The target is the bacterial small ribosomal subunit protein bS6.

Target sequence: MGSYEGMFILSGELEGEFLEKEVDYIKNEIVKQLGEISEAKLLGKRRLAYPIKKMQQGIYLLINFISKPDVVEVILKRVRLNQALLRALIFRKEKNSTNEIRD

Starting binder sequence: SDEARIRFADLIFEYGDKYGLADEAYVYLEGSKLIIDFYDFDDPSGEPDTLTIDYDRPSKRIEKLVRELKRVLKEYLQ

Backbone model:
């Protein structure tokens, strides 16, 4: 089991019920892979540094979860099918390996 | 901080965009190296395109990126 933090950038055009559905879709893909979500929060709508798929703004969704390492690729593959998703990054957190980051 | 997490993701994709890589990434640390697997799910091999950033010995081309990544990662992981 590993600890992961996913940053999901959704189309800035999403609002209300449609935004909720897209958030739920992403959470459900993690849960389908037996991931345990410890935190999920919307960090807000932000102007993108450059347009992505002609979108000028994105909504940043942060999800912390625990899962087996081998399902991370599956989660990325499944969420990619969502046309409202602009970008997805999953970072493997934790461990003493972070102690090796030097200035 | 939430801003560091946002900046981290933005930096990773800005870097991947220079190489024309995909919109989905798995990122992890291995020693002094940041490993970034960009997934092209249209590729039947299923193998990602991997970029490695050695933040102890960055190339001159990416020195500024590495300095910013180091700062963001330290804030992120505290």
């Amino acid at each position: 089991m590993g600890s992961y933090e996913g940053m999901f950038i959704l189309s800035g055009e999403l609002e209300g019920e449609f935004l909720e559905k897209e958030v739920d879709y992403i959470k459900n893909e993690i849960v389908k892979q037996l991931g345990e979500i410890s935190e999920a929060k919307l960090l807000g709508k932000r102007r993108l540094a450059y347009p992505i798929k002609k979108m000028q703004q994105g909504i940043y969704l942060l999800i912390n979860f625990i899962s087996k390492p081998d399902v991370v690729e599956v989660i990325l593959k499944r969420v990619r099918l969502n046309q409202a998703l602009l970008r997805a990054l999953i970072f493997r957190k934790e461990k003493n390996s972070t102690n090796e980051i030097r200035d | 901080s939430d801003e560091a997490r946002i900046r981290f993701a933005d930096l990773i994709f800005e870097y991947g965009d220079k190489y024309g890589l995909a919109d989905e990434a798995y990122v992890y640390l291995e020693g002094s190296k940041l490993i970034i697997d960009f997934y092209d799910f249209d590729d039947p091999s299923g193998e990602p395109d991997t970029l490695t950033i050695d933040y102890d010995r960055p190339s001159k081309r990416i020195e500024k990126l590495v300095r910013e990544l180091k700062r963001v990662l330290k804030e992120y992981l505290q």

All structures and binding changes described here are computed predictions of how each variant meets the target, and none is measured.

## Trial 1

The first substitution is L73W; relative to the parent (the best design so far, here the starting binder), predicted binding deteriorates. In helix 2 of the binder, L73 rests against I101 near the target's C terminus. Tryptophan keeps that contact and reaches target E100, but binder K74 leaves I101 and binder Y76 loses its hydrogen bond and packing with target E5. The bulky indole probably disturbs the seating of the helix.

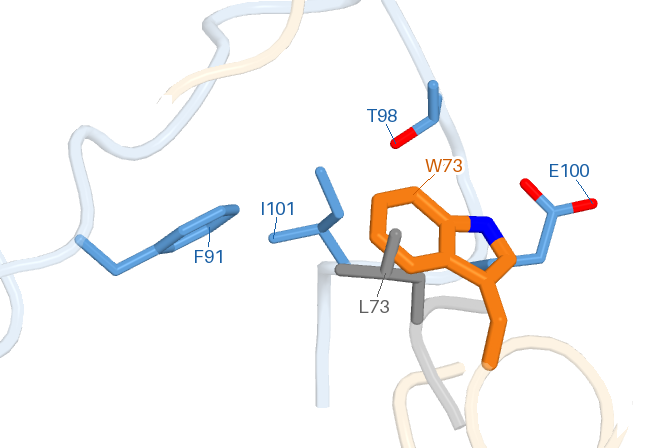
L73W beside target F91, T98, E100 and I101, with the old side chain in gray, the new one in orange and target residues in blue. Only one of the repeated predictions is pictured each time, with dashes for its possible hydrogen bonds; the text counts only contacts that most of the models share.

## Trial 2

Assuming the binder acquires I12W, the complex is predicted to be far less stable. I12, in helix 1, makes a hydrophobic contact with L89 on a target strand. The variant cannot be placed reliably on the target, so its contacts are unknown. A plausible inference is that a space suited to isoleucine cannot hold tryptophan.

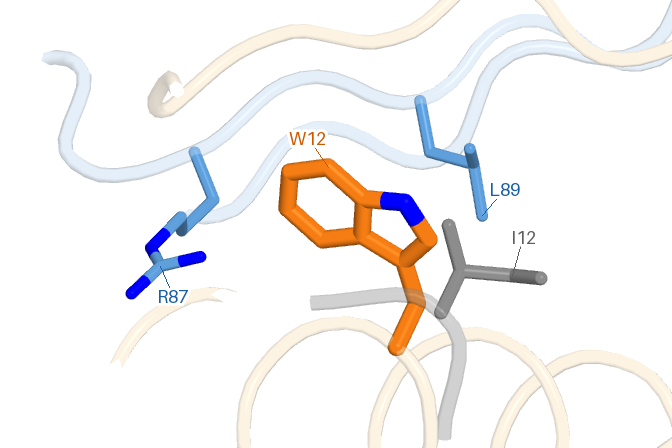
Substitution I12W, shown with target R87 and L89.

## Trial 3

The binder bearing E24D/S32N/K74Y performs like the parent in the prediction. In binder strand 1, the shorter D24 keeps the salt bridge to target R80, gives up packing against L76 and R80, and hydrogen-bonds to the backbone of A88. Loop position 32 stays out of the interface, and Y74 lacks the lysine's contacts with target I101 and R102.

Elsewhere, binder F13 gains target I9, while binder D23, D42 and Y55 lose interactions with target A88, R80 and I101, respectively. Gains and losses may cancel, and the parent is retained.

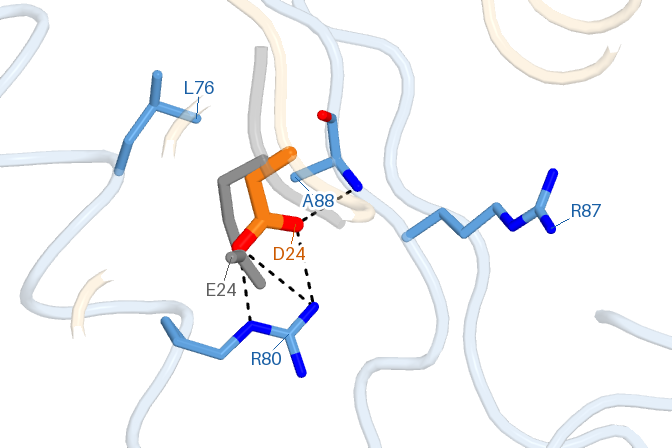
Substitution E24D, shown with target L76, R80, R87 and A88.

## Trial 4

Carrying E14M/L73I/Y76F, the binder is expected to attach about as firmly as the parent. M14, in helix 1, keeps the contact with Y50 in a target loop and adds A49, although binder D17 loses its hydrogen bond to Y50. I73 only grazes target I101. F76 still lies against target F91 but, lacking a hydroxyl, no longer engages E5. That hydrogen bond appears dispensable in this combination, perhaps offset by the methionine's packing. The substitutions are not kept.

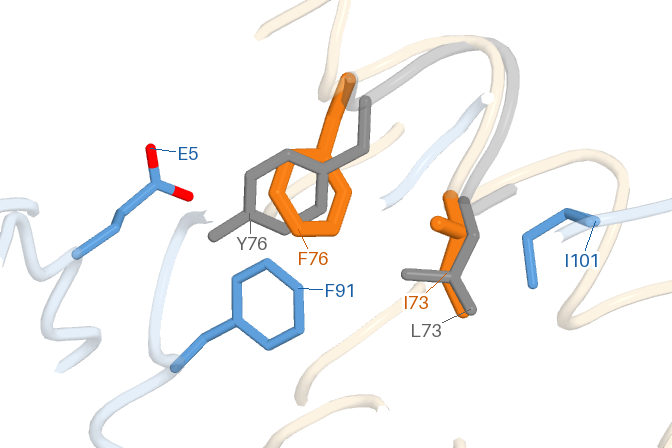
Substitutions Y76F and L73I, shown with target E5, F91 and I101.

## Trial 5

With D17N/A25M/Y39K, predicted binding deteriorates relative to the parent. The neutral N17, in helix 1, stays against target Y50 but loses the hydrogen bond to it and the salt bridge to R87. M25 preserves strand 1's backbone hydrogen bonds to target A88 and I90 and adds side-chain contact with L89. In strand 2, Y39 covers E73 and L76 on a target helix, whereas K39 merely brushes E73. Losing that aromatic cover may contribute, but the three effects cannot be separated.

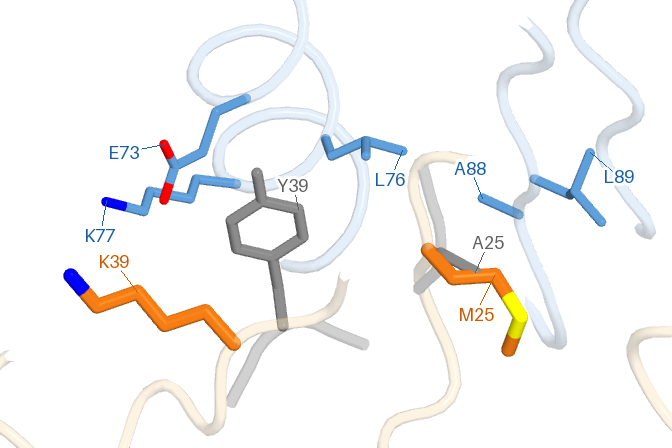
Substitutions A25M and Y39K, shown with target E73, L76, K77, A88 and L89.

## Trial 6

If the binder acquires Y55K/Y76H/L77F, the modelled complex is less stable. Binder loop residue 55 moves from target I101 to D103. In helix 2, H76 keeps none of the tyrosine's contacts with target E5 and F91, and F77 meets I101 in place of F91 and T98. Binder L29 also trades I101 for E94, and binder K70 loses its hydrogen bond to the R102 backbone. Together the substitutions seem to rearrange the hydrophobic cluster around target F91 and I101 unfavorably.

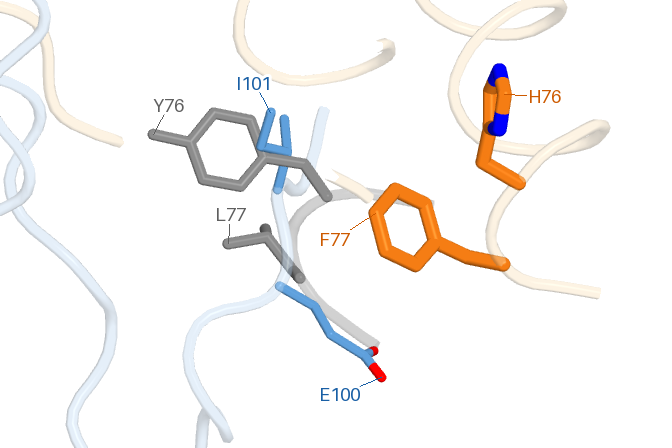
Substitutions L77F and Y76H, with the old binder superimposed on the new pose, shown with target E100 and I101.

## Trial 7

The binder bearing K70S is predicted to underperform the parent. From helix 2, the long lysine donates a hydrogen bond to the backbone of target R102, while serine makes only a glancing contact with D103. Binder K74 also loses target I101, and binder D17 its hydrogen bond to target Y50. Serine is probably too short to help secure the target's C-terminal tail.

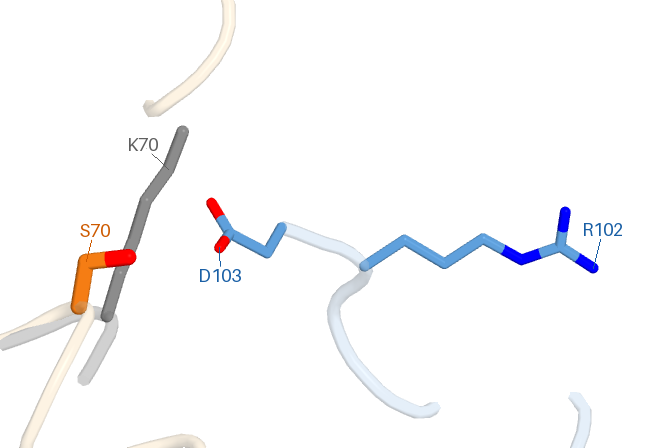
Substitution K70S, shown with target R102 and D103.

## Trial 8

Carrying E3K, the binder is predicted to attach more firmly. E3, near the start of helix 1, forms a salt bridge with target R46, whereas K3 has no persistent partner on the target. The contacts do not explain the gain, since an attractive pairing disappears and nothing replaces it. Salt bridges exposed to water often contribute little, which may be why this one can be spared. The E3K variant becomes the parent.

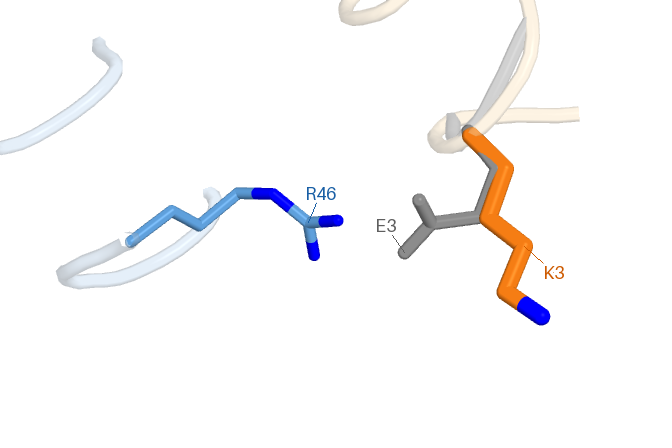
Substitution E3K, shown with target R46.

## Trial 9

With E24D/Y28E/Y55F added to the parent, predicted binding improves. D24 again keeps the salt bridge to target R80 and gains a hydrogen bond to the A88 backbone. Further along strand 1, E28 retains the tyrosine's packing against target R92 and adds a salt bridge to it. F55 touches target I101 as the tyrosine did. Binder F13 and A25 gain contacts with target I9 and L89, respectively, while binder D42 loses its salt bridge to R80.

Better pairing along the target strand is a possible explanation, but no substitution is isolated, and E24D brings no net gain in the combination of trial 3. All three are carried forward with E3K as the new parent.

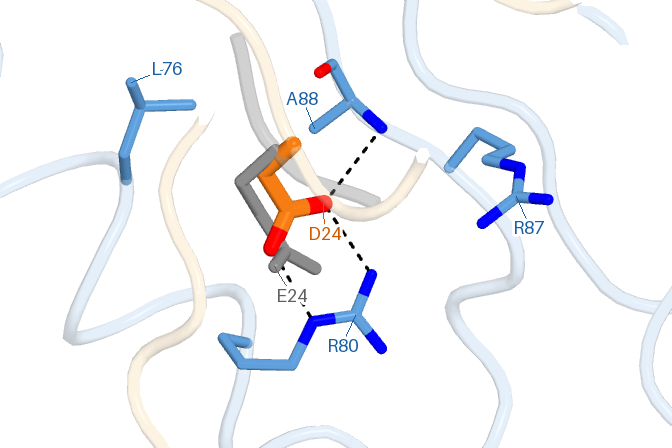
Substitution E24D, shown with target L76, R80, R87 and A88.

## Trial 10

Assuming the binder acquires L73K, the complex is expected to be less stable. In this parent, L73 contacts both F91 and I101 of the target. Lysine holds neither, and binder K74 also loses I101; new contacts from binder E14 to target A49 and Y50 do not compensate. Taken with the results for tryptophan and isoleucine, this suggests that the site prefers a medium-sized aliphatic side chain to a bulky or charged one.

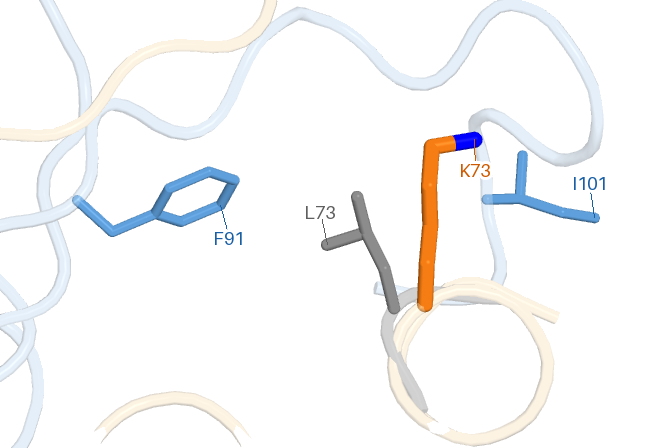
Substitution L73K, shown with target F91 and I101.

## Trial 11

The binder bearing I6F/F8Y/D17S underperforms the parent in the prediction. All three positions lie in helix 1. F6 meets the same target residues as isoleucine (L43, R46 and Y60), and Y8 adds L89 to the existing F91 contact. S17 stays beside target Y50 without the salt bridge to R87. Meanwhile, binder D2, A9 and D10 lose their packing against target L43, M7 and Y60, respectively. The larger rings may lift the helix from the target's sheet, although no single substitution can be blamed.

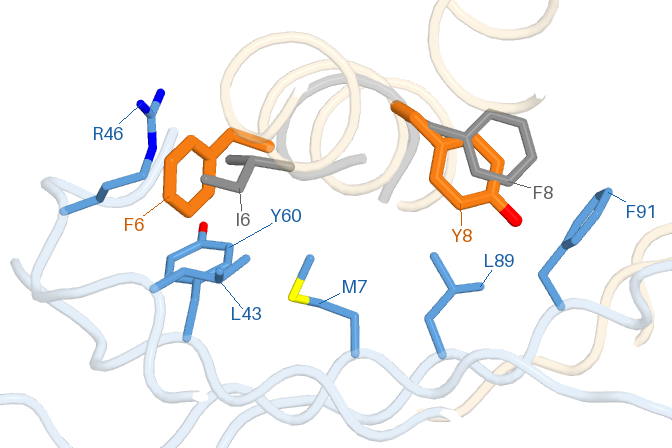
Substitutions I6F and F8Y, shown with target M7, L43, R46, Y60, L89 and F91.

## Trial 12

Carrying A22S/D24N/E28Y, the binder is expected to attach with about equal firmness. Loop position 22 has no lasting contact with the target as either residue. N24 replaces the salt bridge to target R80 with a hydrogen bond and packing, and loses the bond to the A88 backbone. Y28 lies against target R92 without a salt bridge, and binder F13 loses target I9. Neither acidic side chain therefore appears essential, which cautions against crediting them with the gain in trial 9. The parent stays.

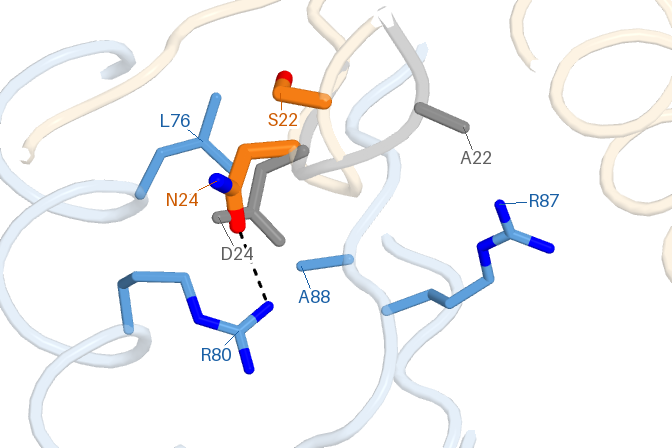
Substitutions D24N and A22S, shown with target L76, R80, R87 and A88.

## Trial 13

With A9Y, predicted binding deteriorates relative to the parent. The small A9, in helix 1, sits against target M7. Tyrosine keeps M7, spreads onto E5, L89 and F91, and hydrogen-bonds to E5, while binder L77 shifts from target F91 to K93. The ring probably crowds a region already filled by other binder side chains, so its added contacts do not amount to a better fit.

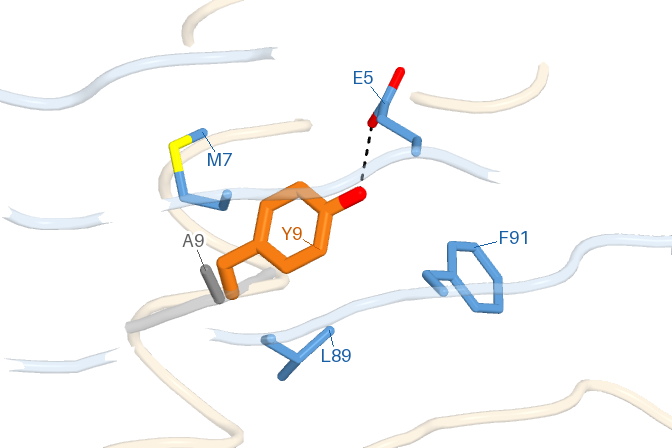
Substitution A9Y, shown with target E5, M7, L89 and F91.

## Trial 14

If the binder acquires D24W, the modelled complex is about as stable as before. Tryptophan gives up the salt bridge to target R80 and the hydrogen bond to A88, and instead lies across R80, L85, L86, R87 and A88. Binder D42 recovers its salt bridge with R80, while binder E28 loses its packing against target R92. Position 24 seems to have room for a large ring, with broad surface contact standing in for polar bonds. The substitution is not adopted.

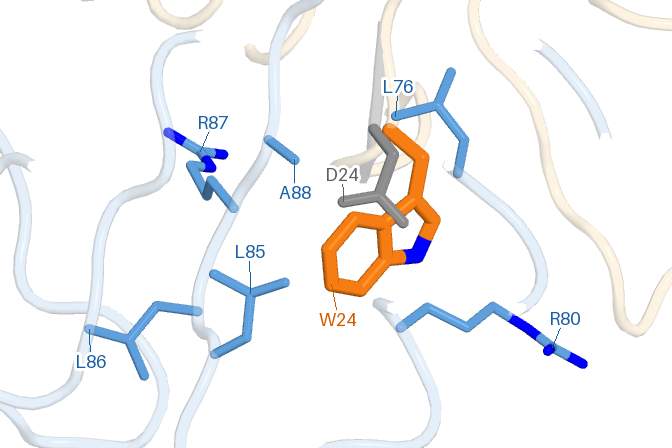
Substitution D24W, shown with target L76, R80, L85, L86, R87 and A88.

## Trial 15

The binder bearing D17I is predicted to perform like the parent. Isoleucine keeps the contact with target Y50 but cannot form the salt bridge to R87, and binder E28 again loses its packing against target R92. The salt bridge thus appears replaceable, at least by a hydrophobic residue, so its loss alone may not account for trials 5 and 11. The parent keeps D17.

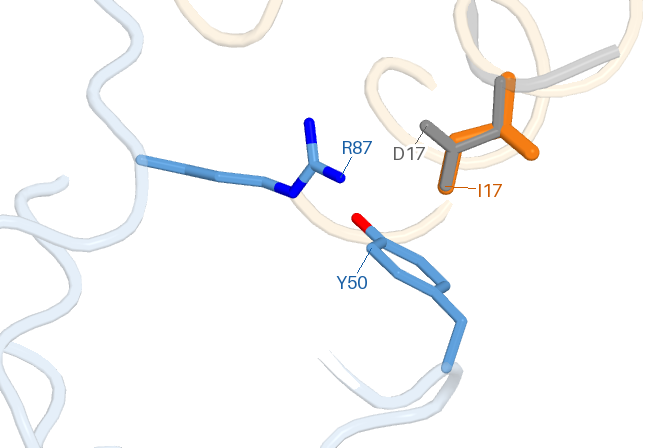
Substitution D17I, shown with target Y50 and R87.

## Trial 16

Carrying E14Y/D23E/D24M, the binder is predicted to attach far less firmly. In the parent, E14 has no consistent target partner, D23 in the loop before strand 1 forms a salt bridge with target R87, and D24 engages target R80 and A88. The variant yields no trustworthy arrangement of the complex, so contacts cannot explain the loss. Position 24 accepts several other side chains, which points tentatively to E14Y, D23E or the combination.

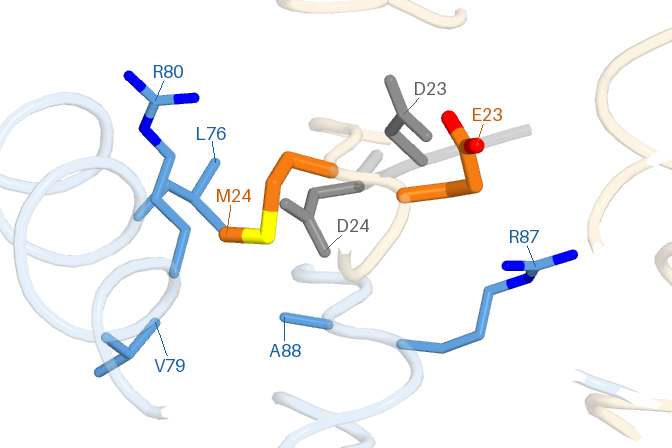
Substitutions D24M and D23E, shown with target L76, V79, R80, R87 and A88.

## Final design

The best design is the variant from trial 9, carrying E3K/E24D/Y28E/Y55F. It is predicted to bind far better than the starting binder, and its interface is modelled with confidence.

Final binder sequence: SDKARIRFADLIFEYGDKYGLADDAYVELEGSKLIIDFYDFDDPSGEPDTLTIDFDRPSKRIEKLVRELKRVLKEYLQ

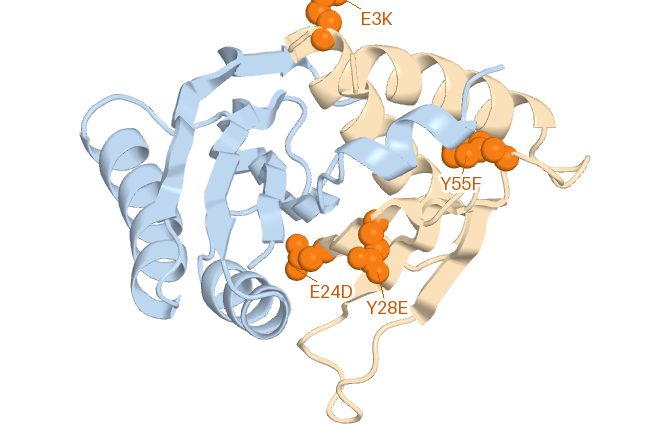
The whole final complex, with the target in pale blue, the binder in pale orange and side chains that differ from the start as orange spheres.

## What the target favors

The predictions favor a binder that extends the target's sheet and covers its hydrophobic face. Binder A25 and V27 pair through the backbone with target A88, I90 and R92, while binder I6, F8, A9, I12 and F13 cover target L43, Y60, F91, M7 and L89. Close fit appears to matter here, with a small residue preferred at binder position 9 and a moderate aliphatic one at 12. The aromatic binder residues Y26, Y39 and F41 cover the neighboring target helix, from V72 to R80, although only Y39 is varied, and only in combination.

Toward the target's C terminus, the predictions favor a medium-sized aliphatic residue at binder position 73 and a long hydrogen-bond donor such as lysine at 70, with binder L29, F55, Y76 and L77 completing the cluster around target F91 and I101. Individual salt bridges appear less important. Binder position 3 does better as lysine than as glutamate, 17 accepts isoleucine, and 24 accepts acidic, amide or aromatic side chains. The substitutions to avoid are large rings at binder positions 9, 12 and 73, a positive charge at 73 and a short side chain at 70.